# Substitutions in a minibinder against PTS sugar transporter subunit IIA

The target is PTS sugar transporter subunit IIA from Anaerolineae, or possibly one domain of it.

Target sequence: MLELRDVINENMILLDLKIEKKEEVIEILVDLLGQNEKLTSKALFLKSVYDREELLSTYCGSDIAIPHGISKAVKEPAVCFARTNEISWSGPEEKVHFVFLLAVPDSKNDKDPQHLKLLSSIATLILEEQVREIWERATNKKQILESLELAVKNL

Starting binder: MAKRKFKRLLRRAVELIEEHAPEFSPEFVDVLYRLLDRFKYFFEHFDDGDPITFLQFLVNLLAF

Predicted structure:
């Protein structure tokens, strides 16, 4: 089973990011994926993320949004995490300060959709208040990574 | 109100999981059902809006 710990590392984590709006954090995280050689085209992947976001908001509660794209421009599954100042996501009621950006290859070979596997792992973590407290209080990226291991152990 | 919406969303999620079950691996179907059980437990014991919002998000993902 594809696991969250396999698709994120310290280079994909940004703490204390200061932003004004959701497009800004999305573009920063897409650029980060490009810097980590996860994409063949930042422009094509970014478009897939915006196309998905325009269908339905990716706000999922608890100050969290999970923007994502399924694209042939993605070399391998990858996840970025950002802790930001509070912003409004797709509306004034959708306050967000934790963002997971998911990049998933457009593959037809897998029986289970990779984005659903990764989102299930993130969902497990979101329900745990103690995990969200770790994200809030973290002073380094290693603490974020260690919290993501809890989805593997507790599911 | 909130209870009715949660129950409706949970029923819809089960329907969607069952519709996709022949196409998904048995292991993944089991993960999805365990996740729904955790949402139900969390909603019943804490009674806040966050489980409803995420359950709606999951339902929308399964529908598309």
């Amino acid at each position: 089973m594809l696991e969250l710990r396999d698709v994120i590392n310290e280079n994909m984590i940004l703490l204390d990011l200061k932003i004004e709006k959701k497009e800004e954090v999305i573009e920063i995280l897409v650029d980060l994926l490009g810097q980590n050689e996860k994409l063949t085209s930042k422009a094509l992947f970014l478009k897939s993320v915006y196309d998905r976001e325009e269908l339905l908001s990716t706000y999922c509660g608890s100050d969290i949004a999970i923007p994502h794209g399924i694209s042939k421009a993605v070399k391998e599954p990858a996840v970025c995490f950002a802790r930001t100042n509070e912003i409004s996501w797709s509306g004034p009621e959708e306050k967000v300060h934790f963002v997971f950006l998911l990049a998933v290859p457009d593959s037809k070979n897998d029986k289970d959709p990779q984005h659903l596997k990764l989102l299930s792992s993130i969902a497990t973590l979101i329900l745990e208040e103690q995990v969200r407290e770790i994200w809030e209080r973290a002073t380094n990226k290693k603490q974020i990574l260690e919290s993501l291991e809890l989805a593997v152990k507790n599911l | 109100m909130a209870k009715r919406k949660f129950k409706r969303l949970l029923r819809r999620a089960v329907e969607l999981i069952e519709e996709h079950a022949p196409e998904f691996s048995p292991e993944f179907v089991d993960v999805l059902y365990r996740l729904l059980d955790r949402f139900k437990y969390f909603f019943e014991h804490f009674d806040d809006g966050d489980p409803i919002t995420f359950l709606q998000f999951l339902v929308n993902l399964l529908a598309f």

All structures here are computed, so every effect on binding is a prediction rather than a measurement.

## Trial 1: F28R and L61S

With F28R and L61S, predicted affinity falls. The binder's Phe28, in helix 2, lies against target Asp112, Leu116 and Lys117, while its Leu61, in helix 3, covers Leu116 and Leu119. The variant cannot be placed reliably. Charged and polar replacements may suit this leucine patch poorly, but their effects cannot be separated.

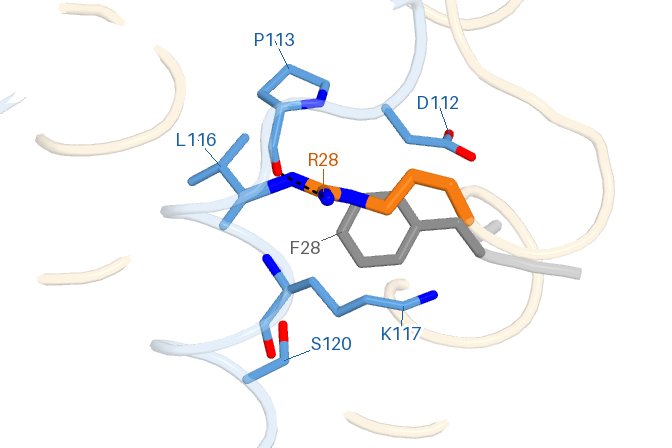
F28R near target Asp112, Leu116 and Lys117, with the old side chain gray, the new one orange and target residues blue. Here and below, any dashes link polar atoms that lie close in one sampled model; the text goes by what most predictions agree on, which may be fewer bonds.

## Trial 2: L35T and T53F

L35T with T53F is predicted to weaken binding. Binder Leu35 rests on the target's helical Ser120 and Ala123, and binder Thr53 meets the Tyr59–Gly61 loop. No dependable pose emerges. Threonine may cover too little surface, or phenylalanine may crowd the loop. The starting design remains the baseline.

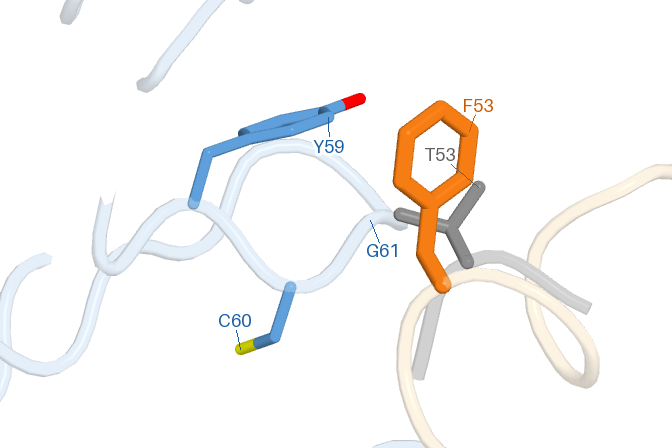
T53F beside target Tyr59, Cys60 and Gly61.

## Trial 3: F28L and L61T

Predicted affinity is higher with F28L and L61T. Binder Leu28 keeps target Asp112 and Leu116 but gives up Lys117, and Thr61 keeps only Leu119. Elsewhere, binder Glu27, Phe57 and Phe64 gain contacts with target Met1, His68 and Leu55, respectively. Smaller side chains that retain some nonpolar surface may let the helices settle differently. Both substitutions enter the baseline.

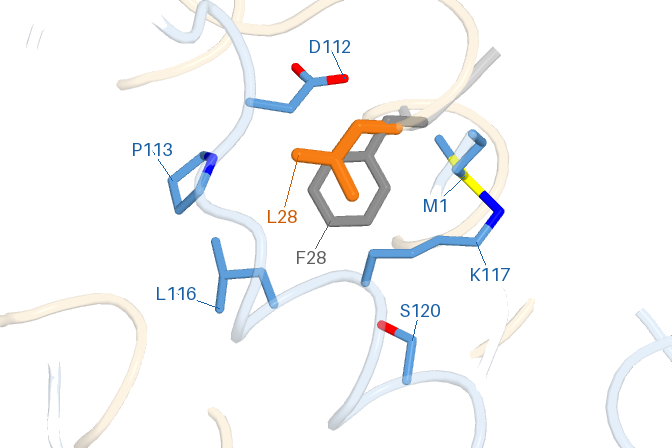
F28L among target Asp112, Leu116 and Lys117.

## Trial 4: L28M and R34V

The pair L28M and R34V is predicted to be deleterious. Binder Met28 touches target Asp112 and Leu116, as leucine does. Valine, however, cannot make the hydrogen bond from binder Arg34 to the backbone of the target's terminal Leu155. That loss is the likelier cause, though it is not tested alone.

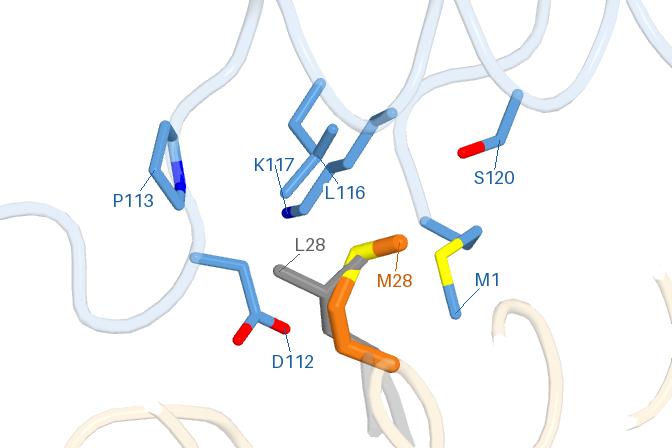
L28M near target Asp112 and Leu116.

## Trial 5: R38M and P51L

Predicted affinity rises with R38M and P51L. In binder helix 2, Arg38 forms a salt bridge with target Glu128, whereas Met38 lies along Thr124 and Leu127. In helix 3, Pro51 has no steady contact and Leu51 only grazes target Leu127. Added nonpolar packing or a more regular helix could outweigh the lost bridge. Both are kept.

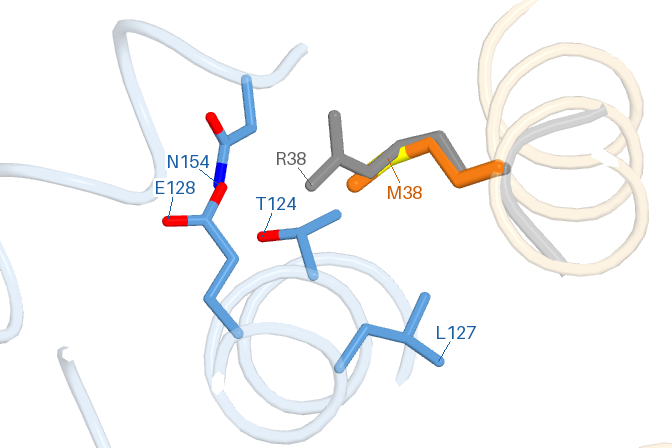
R38M beside target Thr124, Leu127 and Glu128.

## Trial 6: F42K

F42K is predicted to strengthen binding. In binder helix 2, Phe42 simply leans on target Leu127. Lys42 preserves that packing, hydrogen-bonds to the Leu127 backbone and forms a salt bridge with Glu128. A hydrocarbon stem with a positive tip appears well matched to this mixed surface, and lysine joins the baseline.

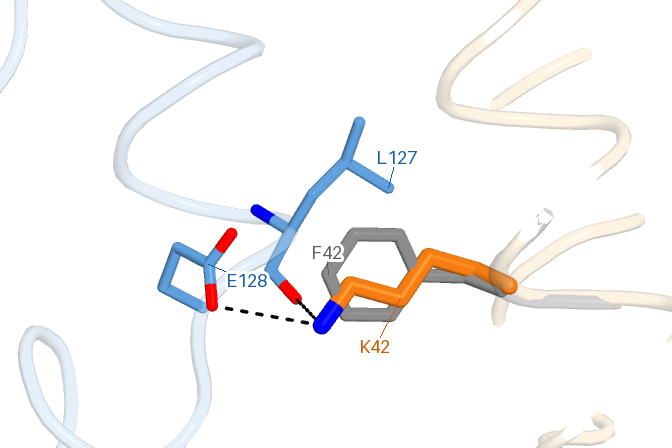
F42K next to target Leu127 and Glu128.

## Trial 7: S25H and D50Q

With S25H and D50Q, predicted affinity falls sharply. Binder Ser25, in a loop, hydrogen-bonds to target Asp112 through both backbone and side chain. Binder Asp50, in helix 3, bonds to the backbone and side chain of target Ser62. The variant's placement is uncertain, perhaps because larger residues disrupt one or both of these short-range anchors.

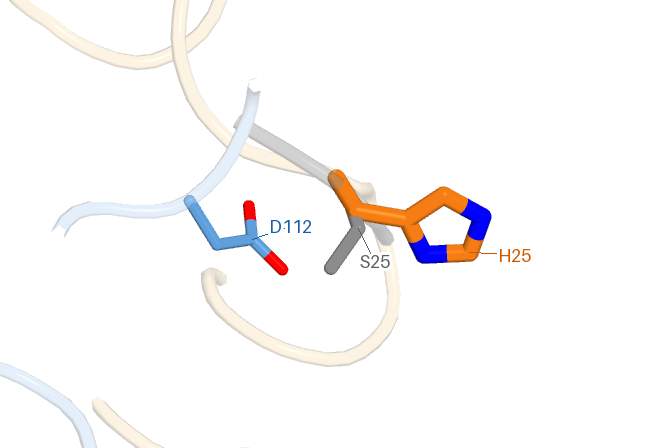
S25H near target Asp112, with the variant laid onto the earlier design's pose.

## Trial 8: V31E

V31E is predicted to be neutral. In binder helix 2, Val31 touches the target's terminal residues, Met1 and Leu155, while Glu31 meets Ser120 instead. Binder Leu28 also reaches target Lys117. The exchanged contacts seem to balance, and valine stays.

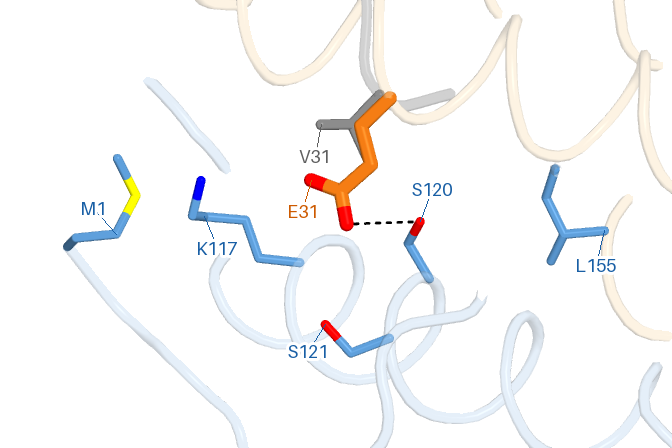
V31E among target Met1, Ser120 and Leu155.

## Trial 9: K42V

Predicted affinity is lower with K42V. Binder Val42 only brushes target Leu127, losing lysine's backbone hydrogen bond and its salt bridge to Glu128. Since both phenylalanine and valine trail lysine, the position seems to reward reach combined with positive charge.

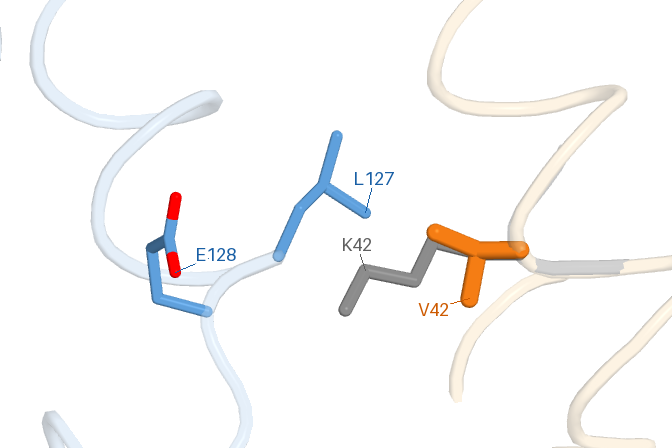
K42V beside target Leu127 and Glu128.

## Trial 10: E23Q and L28R

E23Q with L28R is predicted to weaken binding greatly. Binder Glu23, in helix 1, lies just within reach of target Lys111, and Leu28 contacts Asp112. As in trial 1, a variant carrying Arg28 has no reliable pose. Repulsion from target Lys117 is plausible, but arginine is never tested alone, and removing Glu23's charge may contribute.

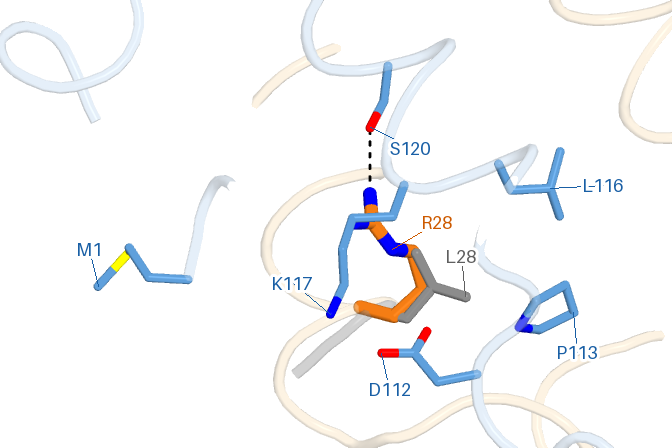
L28R near target Asp112, Leu116 and Lys117.

## Trial 11: F64Q

F64Q leaves predicted affinity about the same. The binder's terminal Phe64 covers target Arg52, Leu55 and Leu56. Gln64 keeps Arg52 and trades the leucines for a hydrogen bond to His68, an apparently even exchange. The baseline retains phenylalanine.

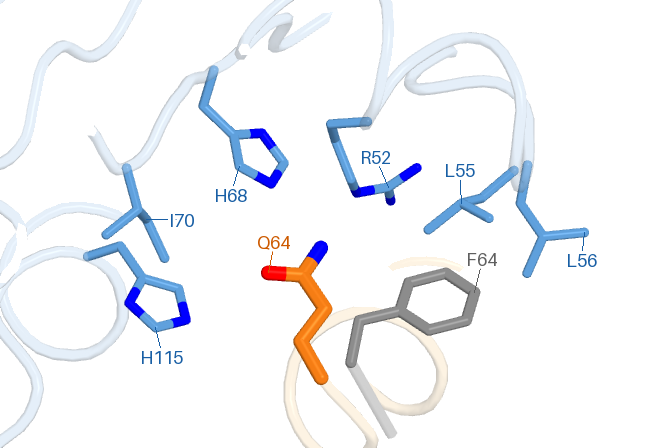
F64Q among target Arg52, Leu55, Leu56 and His68.

## Trial 12: D50I and N60G

Predicted affinity is far lower with D50I and N60G. Binder Ile50 touches target Gly61, Ser62 and Ile126 but cannot make aspartate's hydrogen bonds to Ser62. Gly60 keeps little of Asn60's contact with target Leu56 and may loosen helix 3. Despite some gains elsewhere, binder Lys42 also loses its bond to target Leu127. Together with trial 7, this suggests that Asp50 matters, although neither trial isolates it.

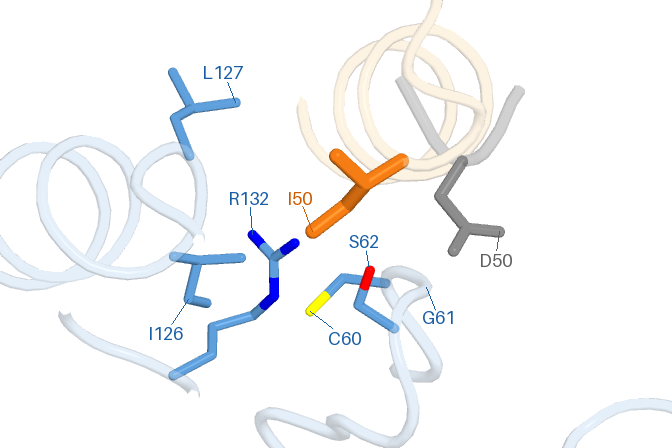
D50I beside target Gly61, Ser62 and Ile126.

## Trial 13: L62M

L62M is predicted to be neutral. In binder helix 3, leucine and methionine both rest on target Leu116, as might be expected of similar nonpolar residues. New contacts from binder Leu28 to target Pro113 and from binder Thr61 to target Arg52 bring no clear advantage, so Leu62 remains.

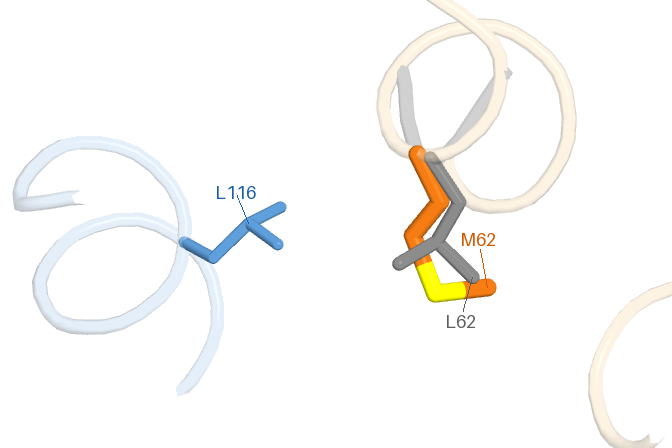
L62M against target Leu116.

## Trial 14: L32Y

With L32Y, predicted affinity rises. Leu32, in binder helix 2, scarcely reaches target Ser120. Tyr32 lies against Leu116 and Ser120 and hydrogen-bonds to the Leu116 backbone, while binder Leu28 picks up Lys117. The longer side chain probably fills unused space and brings its hydroxyl to a partner. Tyrosine is carried forward.

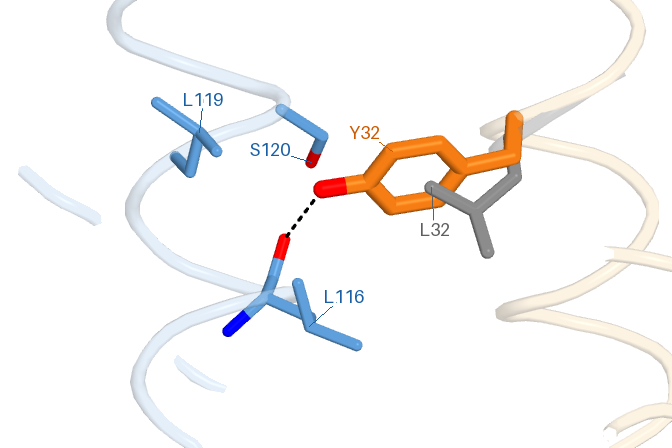
L32Y beside target Leu116, Leu119 and Ser120.

## Trial 15: D47P and F54L

D47P with F54L is predicted to be beneficial. Binder loop position 47 has no steady target contact before or after. In helix 3, Leu54 keeps phenylalanine's contacts with target Cys60, Ala123, Ile126 and Leu127 and adds a backbone-to-backbone hydrogen bond with Cys60. Binder Leu58 also reaches Ala123. Leucine may allow a closer approach, or proline may stiffen the loop. Both enter the baseline.

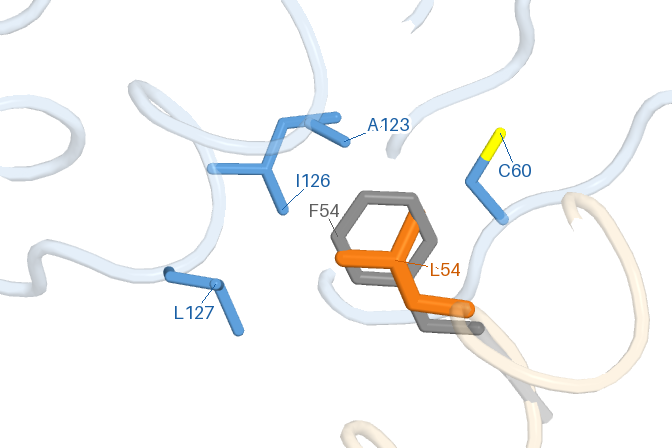
F54L among target Cys60, Ala123, Ile126 and Leu127.

## Trial 16: L28G and R34E

Predicted affinity falls with L28G and R34E. Binder Gly28 loses target Lys117 and retains only a faint contact with Asp112, while Glu34 lacks arginine's hydrogen bond to the Leu155 backbone. Either loss, or glycine's weak helix preference, could outweigh the packing gained by binder Phe24 and Leu35. Neither substitution is kept.

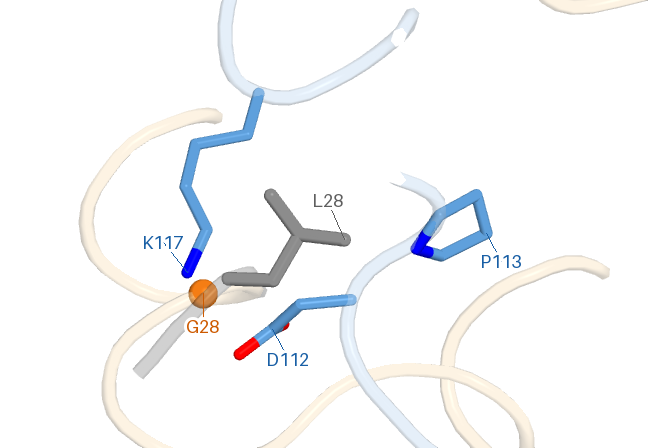
L28G near target Asp112, Pro113 and Lys117.

## The final design

The best design is the baseline from trial 15, carrying F28L, L32Y, R38M, F42K, D47P, P51L, F54L and L61T. Its interface is confidently modeled, and its predicted affinity is far higher than that of the starting binder.

Final binder: MAKRKFKRLLRRAVELIEEHAPEFSPELVDVYYRLLDMFKYKFEHFPDGDLITLLQFLVNTLAF

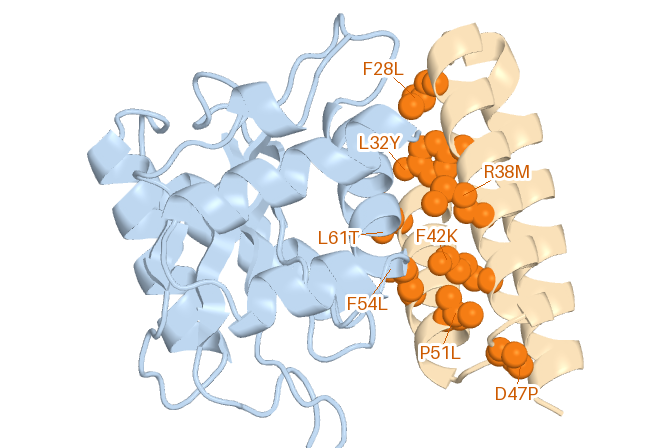
The final complex, with the target pale blue, the binder pale orange and side chains that differ from the start as orange spheres.

## What the target wants from a binder

The predictions favor nonpolar coverage of the target helix from Leu116 to Leu127, supplied by binder Phe24, Leu35, Met38, Phe39, Leu54, Leu58 and Leu62. Binder Thr53, Leu54 and Phe57 cover the neighboring loop around target Cys60. Moderate size appears sufficient at binder positions 28, 54 and 61, though each was reduced alongside another substitution.

The clearest predicted gains come from side chains that combine packing with a polar tip: binder Tyr32 at the target's Leu116 backbone, and binder Lys42 at Leu127 and Glu128. Paired substitutions also argue for keeping the hydrogen bonds from binder Ser25, Arg34 and Asp50 to target Asp112, Leu155 and Ser62, respectively.

Binder positions 31, 62 and 64 each tolerate the one alternative tried. The predictions disfavor valine at 42 and, less certainly, arginine at 28, glycine at helical positions 28 and 60, and the pairing of Thr35 with Phe53.